# Reading a minibinder's interface with an LRAT domain

Target, from an LRAT domain-containing protein of Parasitiformes: MPQQQQHSPDAVLRYGLGSFVPACDLRPAPGDLIEIDRTLYAHWALYVGQGNVVHVVGRHEEDIPTDYAYVHLSKLTDVAGCSGVRVNNKEVRAKERNLAPSSAAETLERACAMLDREVEFNFLTRNGEYYATQWKFGVGWSDQVSSTLTAFPPLPRSPG

Starting binder, 91 residues: GLTKSELSEEEQEEIKETLQRVLTDHVPKAKAMLVKLKQKLQRVRKEMKKKGLSKKEKKKLKKKEKRTIRYIEGGKDRLQLVKDWLKQLAN

The binder's first helix lies along the target's helical face, from Ala104 to Cys112, and reaches Asp116. Its second helix covers target strands around Val48 and Leu73 and the loop bearing Arg59 and His60.

All structures and binding effects here are computed, not measured. Each mutant is made from the best binder so far, the incumbent, and compared with it. Mutations are always in the binder.

## The two binder helices

Problem: Do His26 to Lys and Trp85 to Phe leave binding intact?

Solution: No, predicted binding falls sharply. His26 hydrogen-bonds to target Asp116, while Trp85 rests on target Val48, Gln50 and Leu73. The mutant has no reliable placement, and this comparison cannot separate the two mutations.

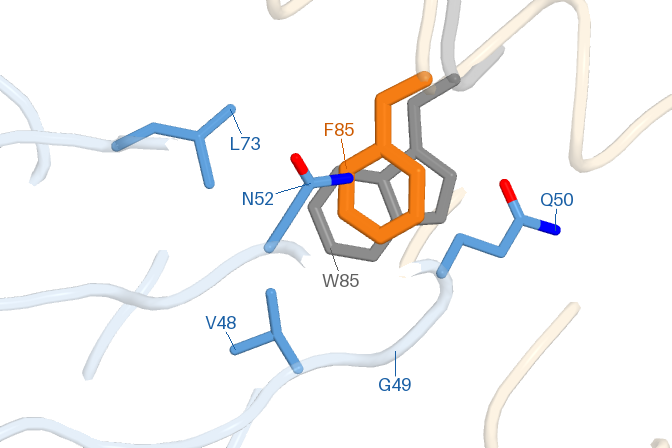
Trp85 to Phe near target Val48, Gln50 and Leu73, with the old side chain gray, the new orange and target residues blue. The close-ups each come from a single predicted structure, whose polar contacts are dashed; the text goes by what most predictions agree on, which may be fewer bonds.

Problem: If we introduce Glu14 to Ile, Arg67 to Thr, Tyr71 to Asn and Leu81 to Glu, should we expect improvement?

Solution: No, expect a steep decline. The original residues touch target Ala105, His60, Arg59 and Leu73–Lys75, respectively. Burying a charge at position 81 may be costly, but the mutant's pose is uncertain.

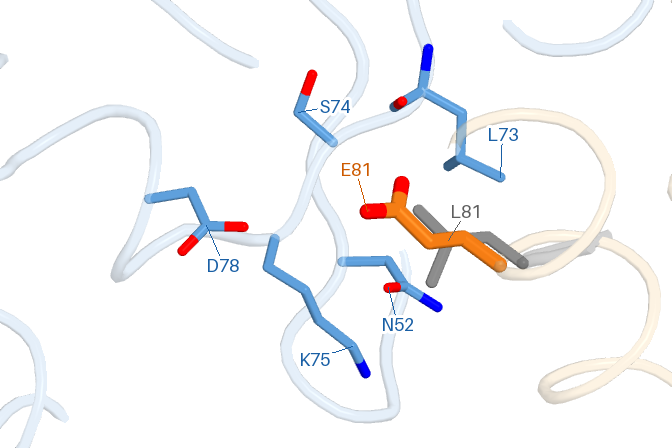
Leu81 to Glu, overlaid on the incumbent's pose, near target Leu73–Lys75.

Problem: Is the binder improved by Ile15 to His, Arg70 to Ser, Tyr71 to Trp and Arg78 to Gln?

Solution: It appears not; predicted binding is much worse. No dependable pose emerges. Glutamine cannot reproduce Arg78's salt bridge to target Asp116, and serine may be too short for Arg70's hydrogen bond to target His60.

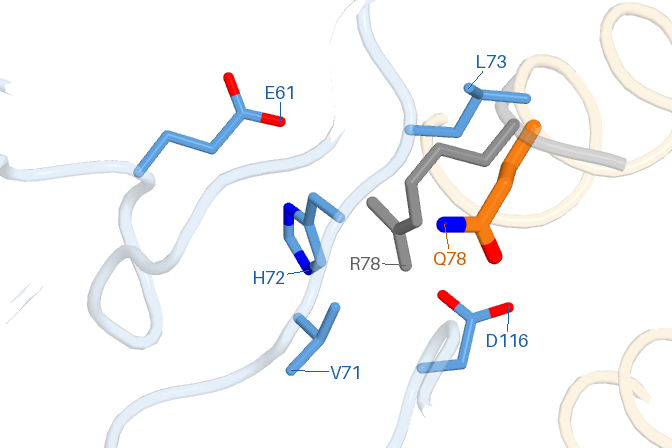
Arg78 to Gln, overlaid on the incumbent's pose, near target His72 and Asp116.

Problem: Do Glu14 to Asp, Ile15 to Met, Ala30 to Leu and Leu81 to Gln make the binder stick better?

Solution: No, they are predicted to weaken it greatly. Positions 14 and 15 meet target Ala105, Ala30 grazes target Asp116, and Leu81 covers the strand. Without a trustworthy pose, the cause remains open.

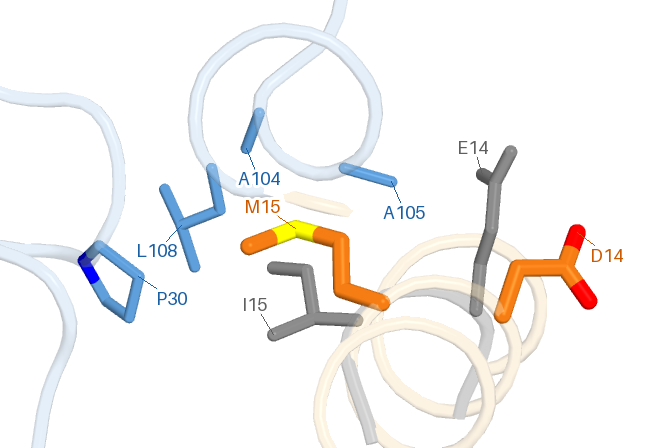
Ile15 to Met and Glu14 to Asp, overlaid on the incumbent's pose, near target Ala104 and Ala105.

## The target's strands and helical face

Problem: Would binding be better or worse after Arg70 to Ile and Leu81 to Phe?

Solution: Far worse, by prediction. Phe81 keeps leucine's partners and adds target Asn52, but Ile70 loses the hydrogen bond and packing with target His60. Binder Arg67 also leaves that histidine, so releasing the loop may outweigh the added contacts.

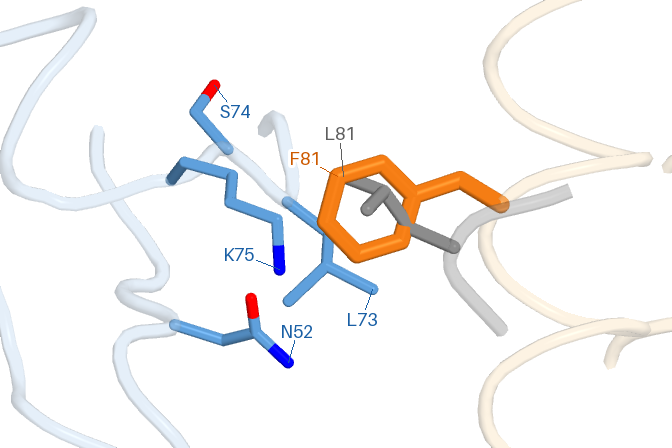
Leu81 to Phe near target Asn52 and Leu73–Lys75.

Problem: Does binding survive Leu19 to Phe and Leu23 to Tyr?

Solution: No, it is predicted to suffer badly. The leucines meet target Leu108 and Cys112. The mutant cannot be placed with confidence, perhaps because aromatic rings crowd this hydrophobic seam.

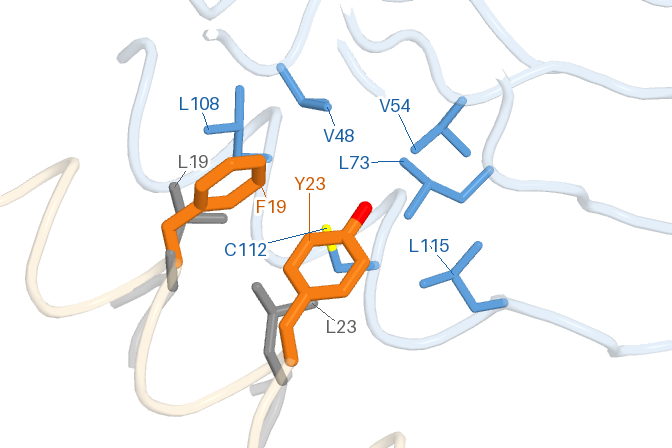
Leu19 to Phe and Leu23 to Tyr near target Leu108 and Cys112.

Problem: Should we expect improvement from Leu2 to Lys and Trp85 to Phe?

Solution: Yes, improvement is expected. Lys2 only brushes target Ala29 and Asp32. Phe85 keeps target Val48 and Gln50 and trades Leu73 for Gly49 and Asn52, so the smaller ring may fit better, though neither mutation is isolated. Its success here casts suspicion on Lys26 in the first mutant. Both mutations enter the new incumbent.

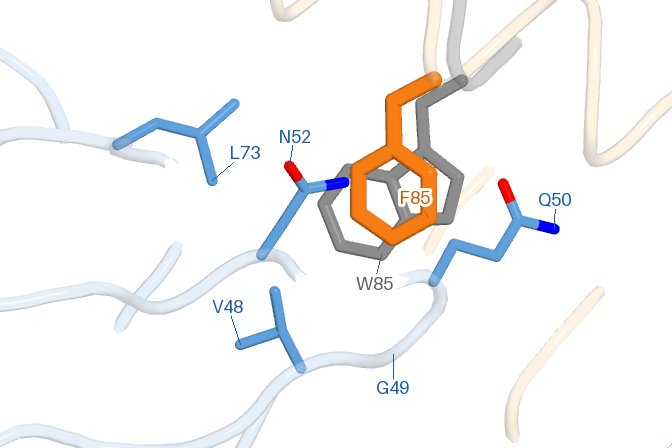
Trp85 to Phe near target Val48–Gln50 and Asn52.

Problem: Is the binder improved by Thr18 to Val and Gln88 to Glu?

Solution: It appears not; predicted binding hardly changes. Val18 retains target Glu109 but loses Ala105, and Glu88 still touches target Gln50. Both substitutions roughly preserve shape, which may explain the tolerance. Neither is kept.

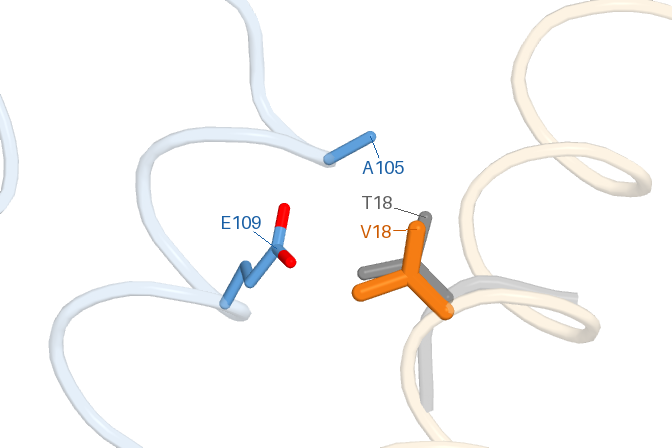
Thr18 to Val near target Ala105 and Glu109.

Problem: Do Thr3 to Asp, Tyr71 to His, Leu81 to Gln and Phe85 to Leu tighten binding?

Solution: No, modelled binding worsens. Asp3 makes no stable contact, and His71 loses tyrosine's hydrogen bond to target Arg59 and contact with His60. On the target's strand patch, Gln81 retains only Leu73 and Leu85 only Gln50. This thinner coverage plausibly explains the decline.

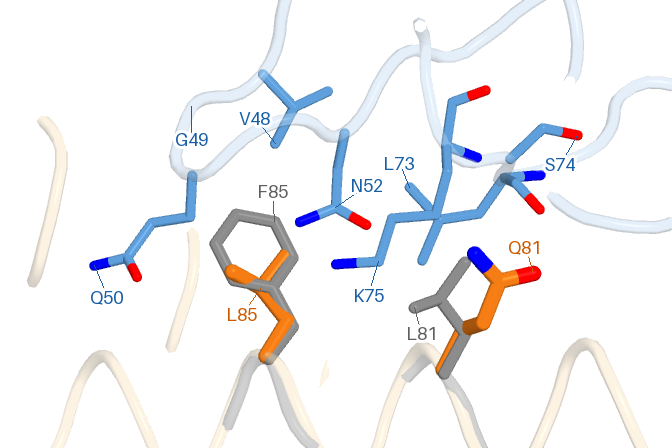
Phe85 to Leu and Leu81 to Gln near target Gln50 and Leu73.

## Around the target's Asp116 and Glu109

Problem: Is binding better or worse after His26 to Glu and Met33 to Gln?

Solution: Much worse, the prediction suggests. Both original residues contact target Asp116. The pose becomes uncertain, and replacing a hydrogen-bonding histidine with a like charge beside that aspartate is a plausible cause.

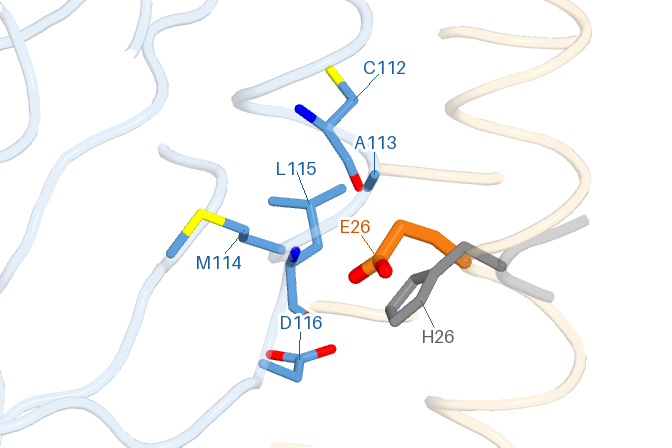
His26 to Glu, overlaid on the incumbent's pose, near target Leu115 and Asp116.

Problem: Do Glu14 to Leu, Met33 to Phe, Arg70 to Val and Leu81 to Glu leave binding intact?

Solution: No, a large loss is predicted, with no credible pose. Valine's side chain cannot hydrogen-bond to target His60, and glutamate again replaces leucine against target Leu73. Any of the four could contribute.

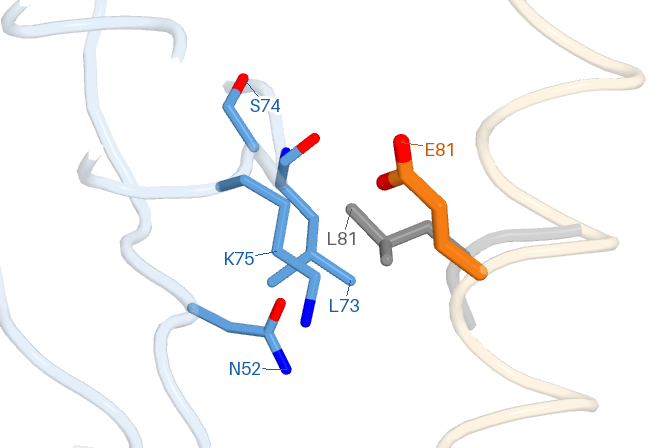
Leu81 to Glu, overlaid on the incumbent's pose, near target Leu73–Lys75.

Problem: If we introduce Arg21 to Phe and Gln88 to Tyr, should the binder improve?

Solution: No, expect a severe decline. Phenylalanine cannot form Arg21's salt bridge with target Glu109, and tyrosine adds bulk beside target Gln50. Either might explain why the binder finds no settled position.

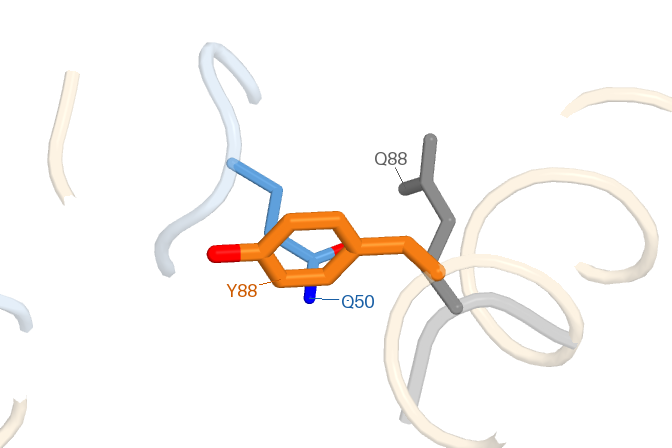
Gln88 to Tyr, overlaid on the incumbent's pose, near target Gln50.

Problem: Is the binder improved by Gly1 to Leu, His26 to Leu, Met33 to Gln and Tyr71 to Ile?

Solution: It appears not; computed binding drops steeply. Nonpolar side chains at 26 and 71 cannot supply the hydrogen bonds to target Asp116 and Arg59. That may matter, although the new arrangement is unresolved.

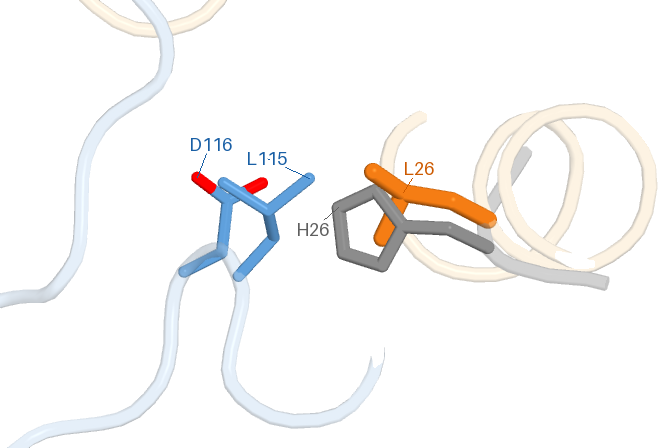
His26 to Leu near target Leu115 and Asp116.

Problem: Do Leu19 to Gln, Arg21 to Glu, His26 to Phe and Leu89 to Phe help the binder stick?

Solution: No, predicted binding is far weaker, and no reliable pose remains. In the incumbent's arrangement, Glu21 would repel target Glu109, Gln19 would put a polar group against target Leu108, and Phe26 could not hydrogen-bond to target Asp116.

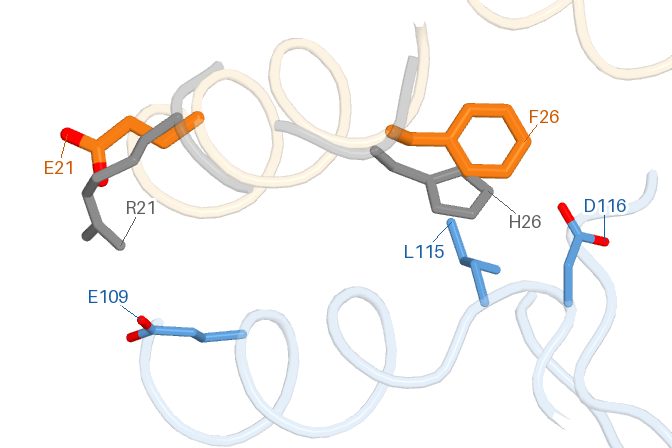
His26 to Phe and Arg21 to Glu, overlaid on the incumbent's pose, near target Asp116 and Glu109.

## The rim and neighboring contacts

Problem: Would binding be better or worse after Leu7 to Tyr, Lys29 to Tyr, Lys36 to Asp and Gln88 to Glu?

Solution: Better, according to the prediction. Where Leu7 made only glancing contact, Tyr7 hydrogen-bonds to the backbone of target Pro30 and rests on Ala104. Tyr29 newly reaches target Arg117. Asp36 stays off the target, and Glu88 still meets target Gln50. The tyrosines are plausible contributors, though untested separately. All four mutations join the incumbent.

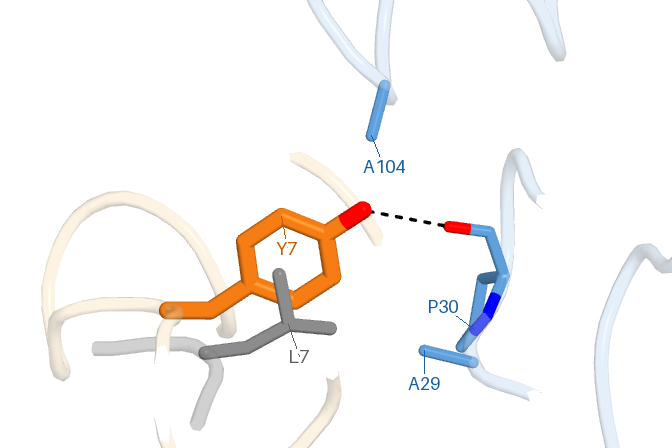
Leu7 to Tyr near target Ala29, Pro30 and Ala104.

Problem: Does binding withstand Glu14 to Arg, Leu19 to Val, Leu81 to Ser and Glu88 to Lys?

Solution: No, it is predicted to deteriorate greatly. Shorter side chains at 19 and 81 could leave gaps over target Leu108 and Leu73, while two charges reverse. The uncertain pose prevents assigning blame.

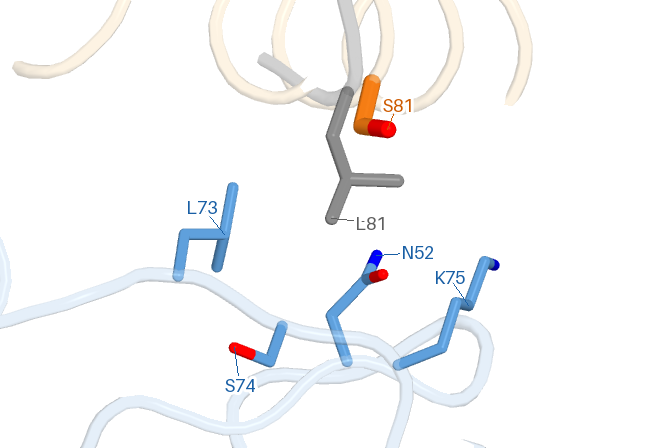
Leu81 to Ser, overlaid on the incumbent's pose, near target Leu73–Lys75.

Problem: Should we expect improvement from Ile15 to Met, Tyr29 to Met, Met33 to Arg and Val82 to Arg?

Solution: No, expect a large decline. Met15 trades target Pro30 for Ala105 and Leu108, Met29 scarcely reaches target Arg117, and Arg33 leaves the target. Arg82 gains a salt bridge to target Asp116, but binder His26 loses its hold there. The new bridge may displace a more valuable interaction.

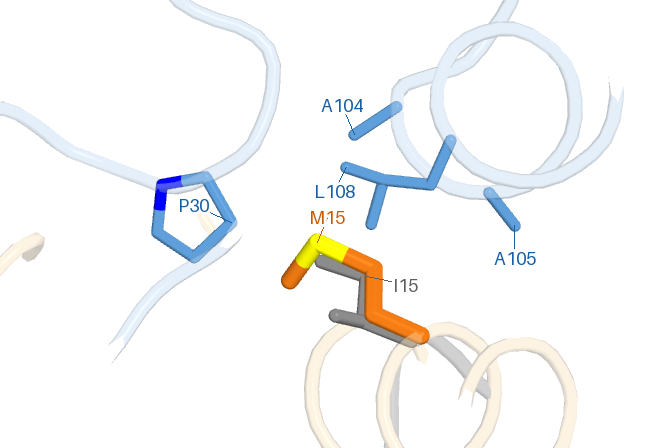
Ile15 to Met near target Pro30, Ala104, Ala105 and Leu108.

## The interface as a whole

The best design carries Leu2 to Lys, Leu7 to Tyr, Lys29 to Tyr, Lys36 to Asp, Trp85 to Phe and Gln88 to Glu. It is predicted to bind far better than the start, with a confidently modelled interface.

Its sequence: GKTKSEYSEEEQEEIKETLQRVLTDHVPYAKAMLVDLKQKLQRVRKEMKKKGLSKKEKKKLKKKEKRTIRYIEGGKDRLQLVKDFLKELAN

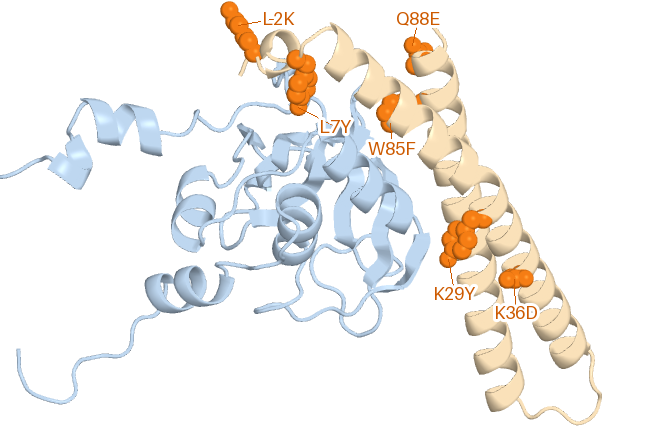
The final complex, with the target pale blue, the binder pale orange and changed side chains as orange spheres.

Because mutations come in groups, individual preferences are inferences. The predictions favor aliphatic Ile15, Leu19 and Val22 along the target's helical face, with Leu81 and Phe85 covering its strand patch. They favor specific polar partners: Arg21 for target Glu109, His26 and Arg78 for target Asp116, and Arg70 and Tyr71 for the target's Arg59–His60 loop. Tyrosines at 7 and 29 appear useful at the rim.

They argue against polar residues at 81, aromatic bulk at 19 and 23, and acids facing the target's acids. Be especially wary of replacing His26 or crowding its partner: every mutant that does so is predicted to bind far worse.